The target is a CsbD-like protein from Gammaproteobacteria.

Target sequence: MGYKYYEGNWGEMRARAKLQWDKVSYDELEQTKGNFDELADIIQERYGLDRDDAMAQVEDFFSRY

Starting binder sequence: SPLSEEEKEEIEPKIEDILREIRESGDEEGKDVAIEELVELIEEVVKARGKEISISHDELKSILKEMVGSPDLEVNDILILIEAVSQ

In silico complex, binder last:
């Protein structure tokens, strides 16, 4: 598990994350607990992105909220 | 745009009733009806706020089906979803 987490309340962000990444299930989002690396892992797998692109999406998403 | 406290107080009991109906449904047909009611409530709330919903009816229903499968889902998650789908 990586060291970086969303600093706010992940429970409040899960609905927004589901809208952002429709291919990731709600249960999977919940299990990440806002961990950047875990979310990027799932996004990379589901969207066929390389790691840098997946992490950039995660960082951009959390910077908006 | 955030929901006001007055809006939340009006909407929360309706969401609570529907979530309870979903959880108490003994079959998939009753559950589907209750999820449809939640979709329609969300669409009504977005329209009442003078906004447009950013996703289709079917997409919203699909998302809600996944969300209500979680035992940890709370009323506040639905309030956040309303805000997130409002344009």
């Amino acid at each position: 598990m990586g060291y970086k987490y969303y600093e706010g309340n992940w429970g409040e962000m899960r609905a927004r994350a589901k809208l952002q990444w429709d291919k990731v299930s709600y249960d999977e989002l919940e299990q990440t607990k806002g961990n950047f690396d875990e979310l990027a892992d799932i996004i990379q797998e589901r969207y066929g992105l390389d790691r840098d692109d997946a992490m950039a999406q995660v960082e951009d998403f959390f910077s908006r909220y | 745009s955030p929901l006001s406290e007055e809006e939340k107080e009006e909407i929360e009991p309706k969401i609570e009733d529907i979530l309870r109906e979903i959880r108490e449904s003994g079959d998939e047909e009753g559950k589907d009806v209750a999820i449809e009611e939640l979709v329609e409530l969300i669409e009504e709330v977005v329209k009442a706020r003078g906004k447009e919903i950013s996703i289709s009816h079917d997409e919203l229903k699909s998302i809600l089906k996944e969300m209500v499968g979680s035992p940890d889902l709370e009323v506040n998650d639905i309030l956040i979803l309303i805000e997130a789908v409002s344009q």

All structures and effects described here come from computer predictions, and none has been measured.

M67, in the binder's third helix, rests against the target's Y26. What does M67→V do to predicted binding?

Prediction: It impairs binding compared with the starting design, which remains the current lead. The mutant cannot be placed reliably on the target. Valine is short and branches close to the backbone, so it probably cannot reach the tyrosine ring as methionine does.

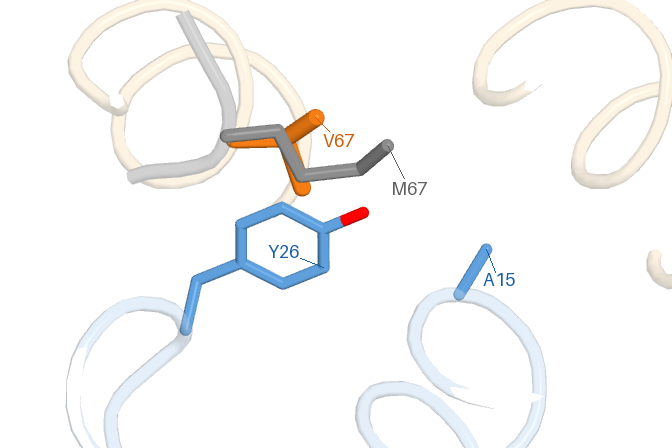
M67→V near the target's A15 and Y26, with the old side chain gray, the new one orange and target residues blue. In every panel, a dashed line is a polar contact in that particular model; some don't hold up in repeat predictions, and the text doesn't count them.

Would M67→F, which offers the target's Y26 an aromatic ring in place of methionine, strengthen the predicted grip?

Prediction: No, it weakens the grip, and the modelled binding position becomes uncertain. Phenylalanine is hydrophobic too, but its rigid ring may not fit a space that a flexible chain can follow.

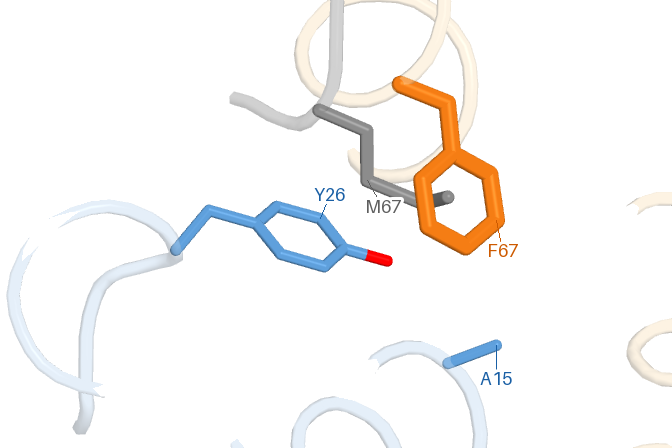
M67→F with the target's A15 and Y26.

N76, in the binder's fourth helix, only grazes the target's E12. Is N76→Q expected to make the binder bind better?

Prediction: No, binding stays about the same, and the mutation is not kept. Glutamine carries the same amide on a longer arm but finds no lasting partner, suggesting that the original contact matters little.

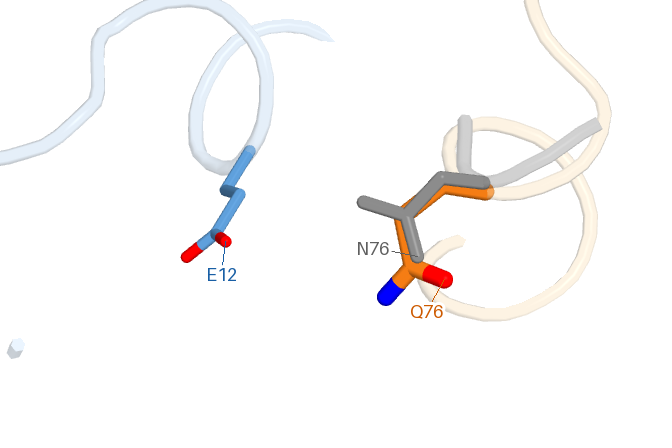
N76→Q beside the target's E12.

The binder's D72 lies in a loop, with its negative charge close to that of the target's E30. Explain what D72→N does to predicted binding.

Prediction: It leaves binding essentially unchanged, so the current lead stands. The neutral N72 brushes the target's R14 and E30. Elsewhere, the binder's E66 settles against the target's S25, and its S70 and D77 hydrogen-bond to the target's D27 and Y26, respectively, while its I63 leaves the target's K18. Removing the repulsion is apparently not enough by itself.

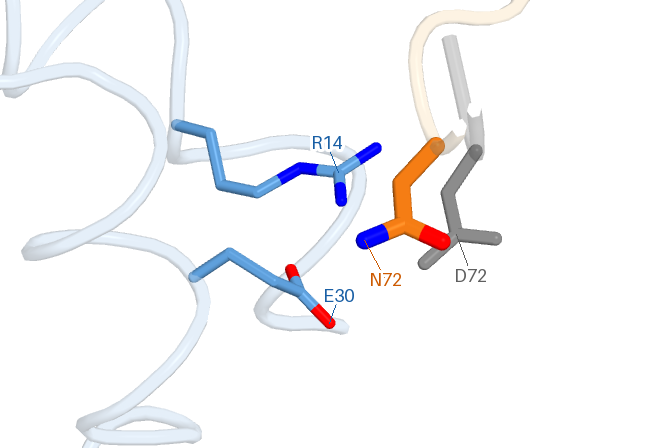
D72→N with the target's R14 and E30.

E66, in the binder's third helix, forms a salt bridge with the target's K18 and a hydrogen bond to the backbone of the target's Y26. Would E66→A strengthen the modelled grip?

Prediction: No, it weakens the grip, and no dependable arrangement of the complex emerges. Alanine's methyl group can make neither polar interaction, which likely explains the loss.

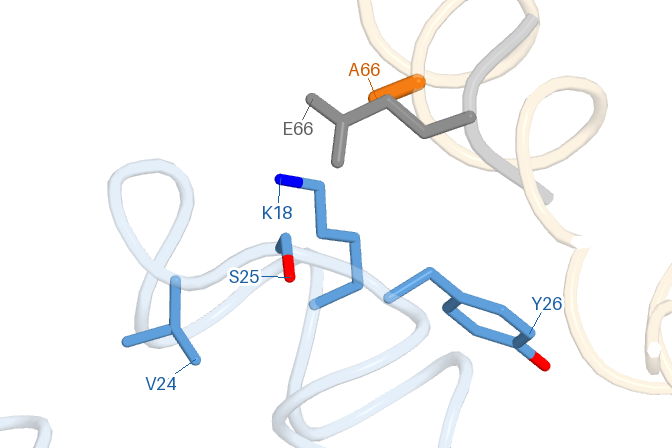
E66→A among the target's K18, V24, S25 and Y26.

Does E66→F, putting a large ring where the glutamate meets the target's K18 and Y26 backbone, improve predicted binding?

Prediction: No, it binds worse, with no clear position on the target. More hydrophobic surface seems a poor substitute for a carboxylate that can pair with lysine and accept a hydrogen bond.

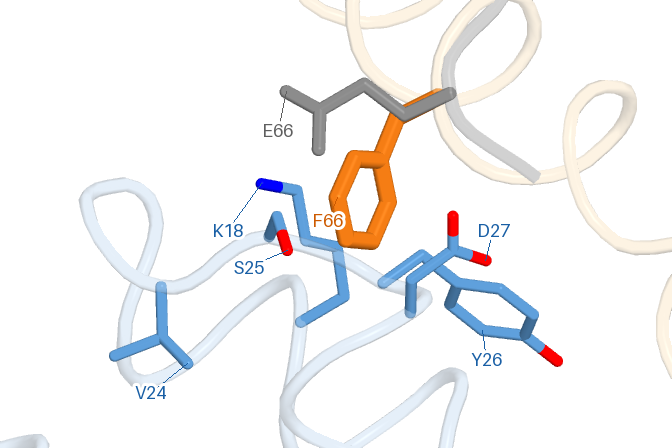
E66→F laid onto the earlier design's pose, with the target's K18, V24, S25, Y26 and D27.

E66→V replaces that same partner of the target's K18 and Y26 with a compact, branched side chain. What happens to predicted binding?

Prediction: It is impaired, and the docking is again uncertain. Nonpolar residues of quite different sizes all fare worse here, which points to the missing acidic group as the cause.

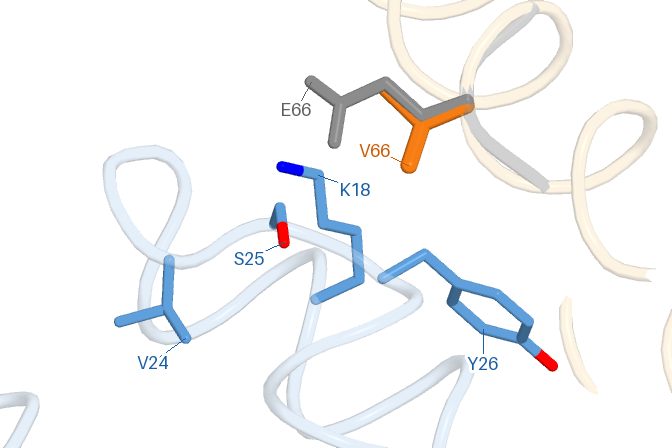
E66→V laid onto the earlier design's pose, with the target's K18, V24, S25 and Y26.

The binder's loop residue L73 makes only light contact with the target's Y26. Would L73→E tighten the predicted grip?

Prediction: No, binding stays roughly where it was, and the mutation is dropped. E73 skims the target's R14 without forming a salt bridge. The binder's M67 gains contact with the target's A15, and its D77 hydrogen-bonds to the target's Y26. Meanwhile, its S70 stops leaning on that tyrosine and its D72 is no longer close to the target's E30. These shifts may roughly cancel.

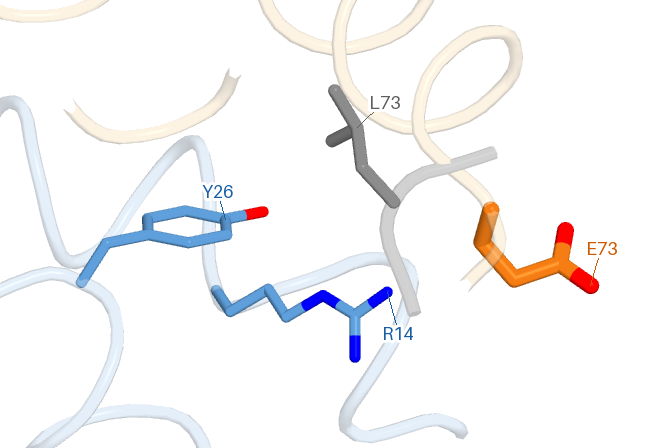
L73→E with the target's R14 and Y26.

The binder's G26 sits in a loop and has no lasting contact with the target. Does G26→E raise predicted binding?

Prediction: No, binding stays about the same, so glycine remains. The glutamate also finds no partner, probably because it lies too far from the interface.

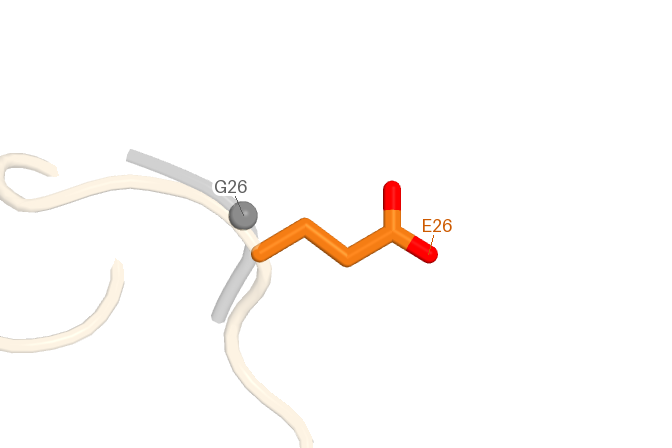
G26→E, with no target residue near enough to draw.

M67→A trims the methionine lying against the target's Y26 to a methyl group. Explain its effect on predicted binding.

Prediction: It impairs binding and leaves the binder's placement in doubt. Together with the valine and phenylalanine mutants, this suggests that the site needs both methionine's reach and its flexibility.

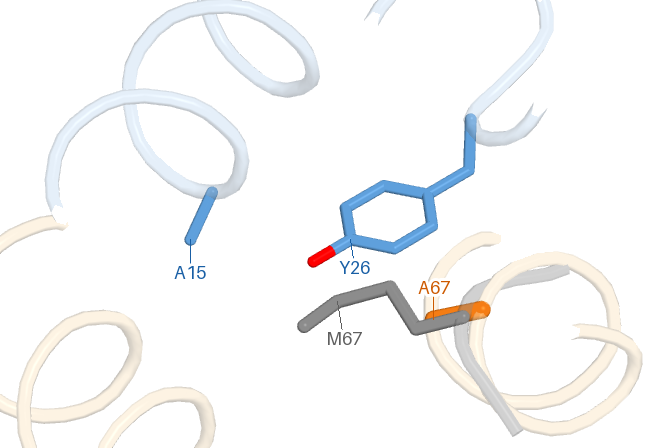
M67→A laid onto the earlier design's pose, with the target's A15 and Y26.

E83, in the binder's fourth helix, forms a salt bridge with the target's R16. Would E83→N strengthen the computed grip?

Prediction: No, it weakens the grip, and the mutant has no convincing docked position. Asparagine is shorter and uncharged, so the likely cost is the lost pairing with arginine.

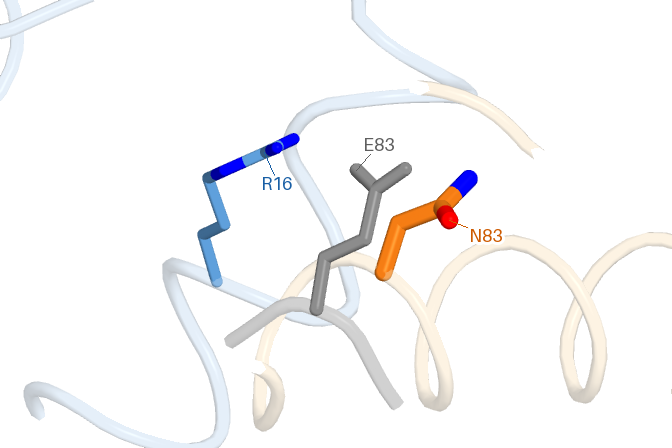
E83→N beside the target's R16.

D72→A puts a methyl group in place of the loop aspartate that sits near the target's negatively charged E30. Is the binder expected to bind better?

Prediction: Yes, binding goes up by a large margin, and this mutant becomes the current lead. A72 nestles against the target's E30. The binder's E66 also gains contact with the target's S25, its M67 reaches the target's K18, and its S70 hydrogen-bonds to the target's D27. Asparagine removed the charge without a comparable gain, so alanine's small, nonpolar side chain probably matters too, perhaps by letting the loop sit more snugly.

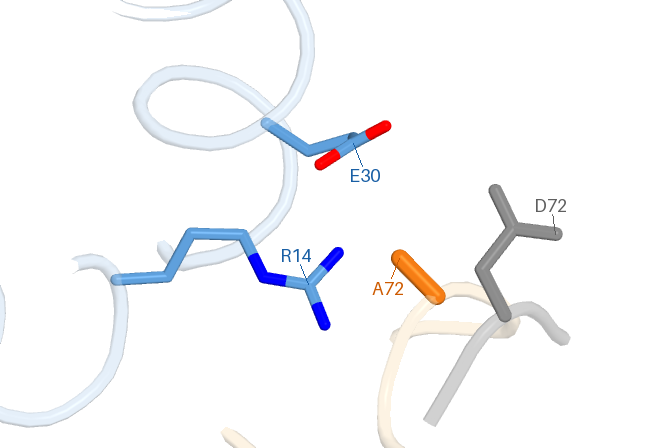
D72→A with the target's R14 and E30.

In the current lead, which now carries A72, the binder's loop residue E74 just brushes the target's R14. What does E74→M do to predicted binding?

Prediction: It impairs binding severely and is not kept. M74 holds no stable contact, the binder's M67 loses the target's K18, and its D77 no longer presses against the target's Y26. The faint original contact hardly explains so large a drop. The glutamate may attract the arginine from a distance or help shape the loop.

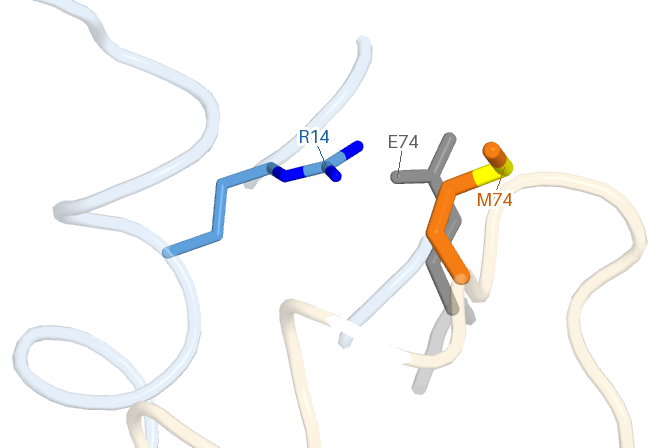
E74→M beside the target's R14.

The binder's E66 now touches the target's S25, in addition to its salt bridge with K18 and hydrogen bond to the Y26 backbone. Would E66→V strengthen the predicted grip of this lead?

Prediction: No, it weakens the grip greatly, and the complex cannot be modelled with confidence. The gain from A72 apparently cannot cover the loss of these polar interactions.

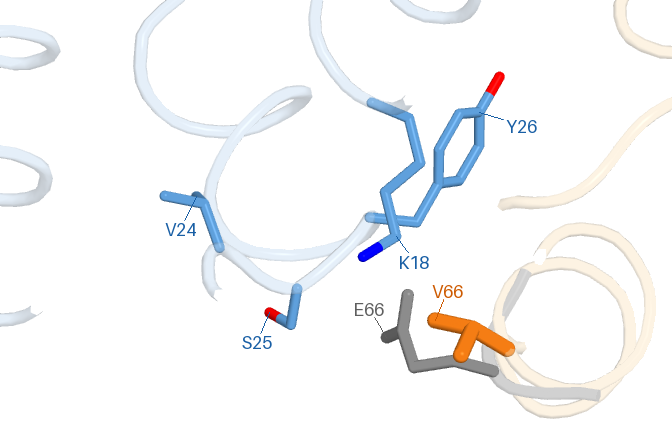
E66→V with the target's K18, V24, S25 and Y26.

D77, in the binder's fourth helix, forms a salt bridge with the target's R14 and both touches and hydrogen-bonds to the target's Y26. Does D77→W improve predicted binding?

Prediction: No, it binds far worse, with no trustworthy placement. Tryptophan removes the charge and adds a bulky double ring. Lost polar interactions, crowding or both could be responsible.

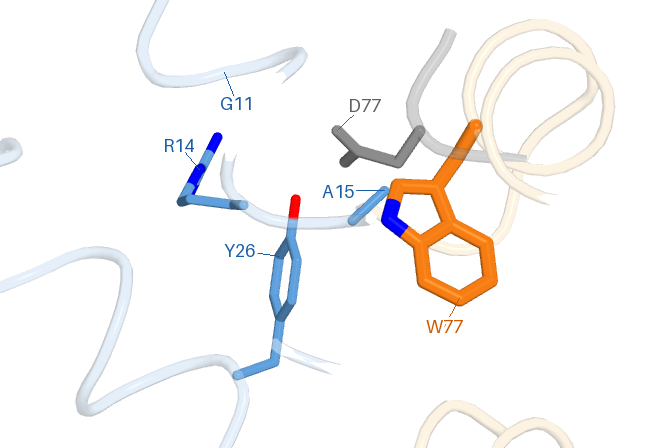
D77→W among the target's G11, R14, A15 and Y26.

E66→Y brings a ring with a hydroxyl group to where glutamate meets the target's K18, S25 and Y26 backbone. Explain what this does to predicted binding.

Prediction: It impairs binding sharply, and the binder's position is unresolved. Tyrosine can hydrogen-bond, but it is large and neutral, so it probably cannot stand in for the acid beside the lysine.

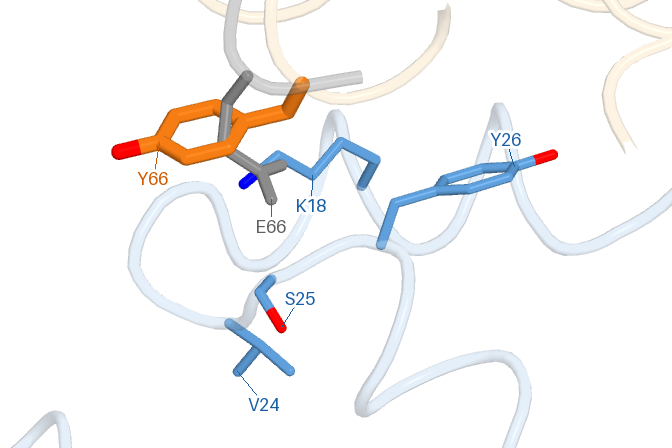
E66→Y with the target's K18, V24, S25 and Y26.

L81, in the binder's fourth helix, lightly touches the target's A15. Would L81→N strengthen the modelled grip?

Prediction: No, it weakens the grip considerably, and no reliable complex emerges. So light a contact does not account for this. Leucine may support the binder's own hydrophobic core, whereas asparagine is polar and less suited to a helix.

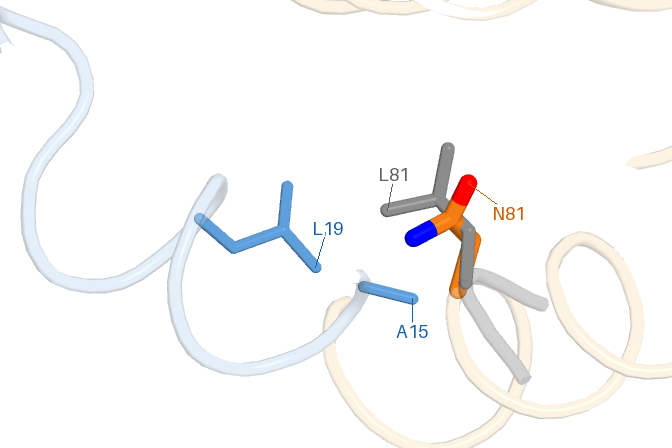
L81→N with the target's A15 and L19.

E66→D shortens by one carbon the side chain that engages the target's K18, S25 and Y26 backbone. Does it make for better predicted binding?

Prediction: Yes, binding goes up, and this mutant, with both D66 and A72, becomes the current lead. Aspartate preserves the salt bridge, the backbone hydrogen bond and the contact with the target's S25, and it also lies snugly against the target's K18. It is the only replacement tried here that keeps the carboxylate, and its shorter arm may hold that group in a better fit.

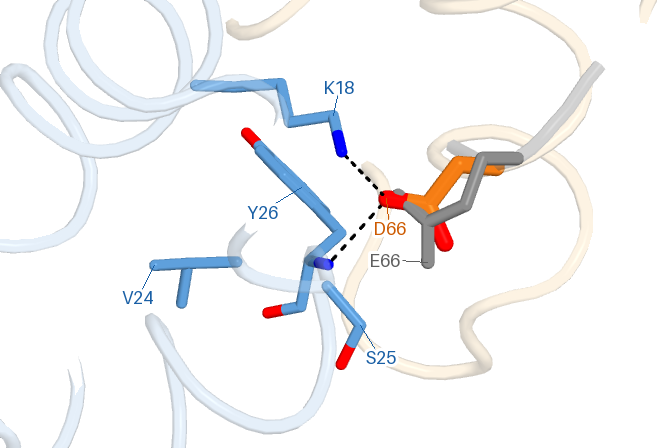
D66 replacing E66 among the target's K18, V24, S25 and Y26.

E6, in the binder's first helix, makes no persistent contact with the target. What does E6→A do to predicted binding?

Prediction: It leaves binding about the same and is not carried forward. Alanine makes no contact either, as expected for a position away from the interface.

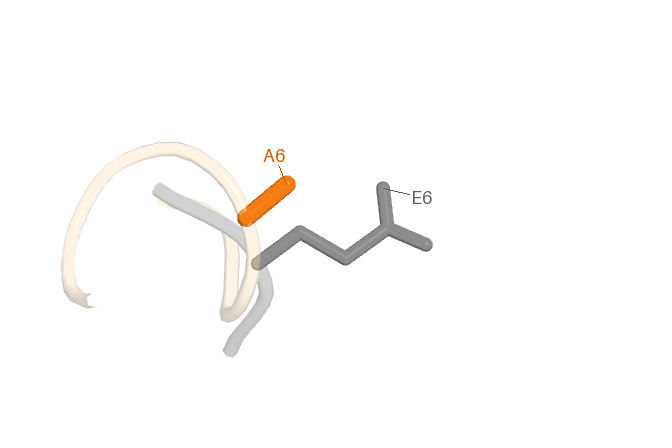
E6→A, with no target residue close enough to show.

The best design overall carries D72→A and E66→D. It is predicted to bind far better than the starting design, and its interface is modelled with confidence.

Final binder sequence: SPLSEEEKEEIEPKIEDILREIRESGDEEGKDVAIEELVELIEEVVKARGKEISISHDELKSILKDMVGSPALEVNDILILIEAVSQ

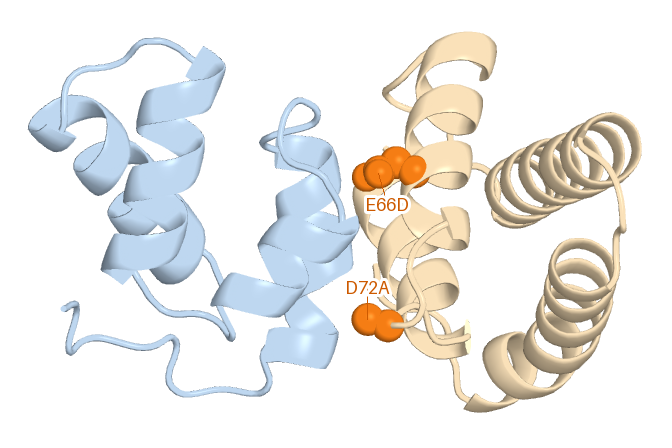
The whole final complex, with the target pale blue, the binder pale orange and side chains that differ from the start as orange spheres.

For this target, the predictions favor acidic binder residues facing its basic ones: D66 against the target's K18, D77 against its R14 and E83 against its R16. At binder position 66, aspartate does better than glutamate, and both can also hydrogen-bond to the target's Y26 backbone. Near the target's acidic E30, the preference is for a small, nonpolar alanine at binder position 72.

The predictions also favor a long, flexible methionine at binder position 67, where it lies against the target's A15, K18 and Y26. The binder's S70, L73 and D77 help surround that tyrosine. Further hydrophobic contacts appear in the model, though no mutant tests them: the binder's I55 and V85 meet the target's L19, its I63 meets K18, and its I80 meets E12, A15 and R16.

On the binder, the predictions argue against neutral replacements for the salt-bridging acids, against short or aromatic side chains at 67, and against assuming that lightly touching residues such as E74 and L81 are free to change. The mutations tried at binder positions 6, 26, 73 and 76 make little predicted difference.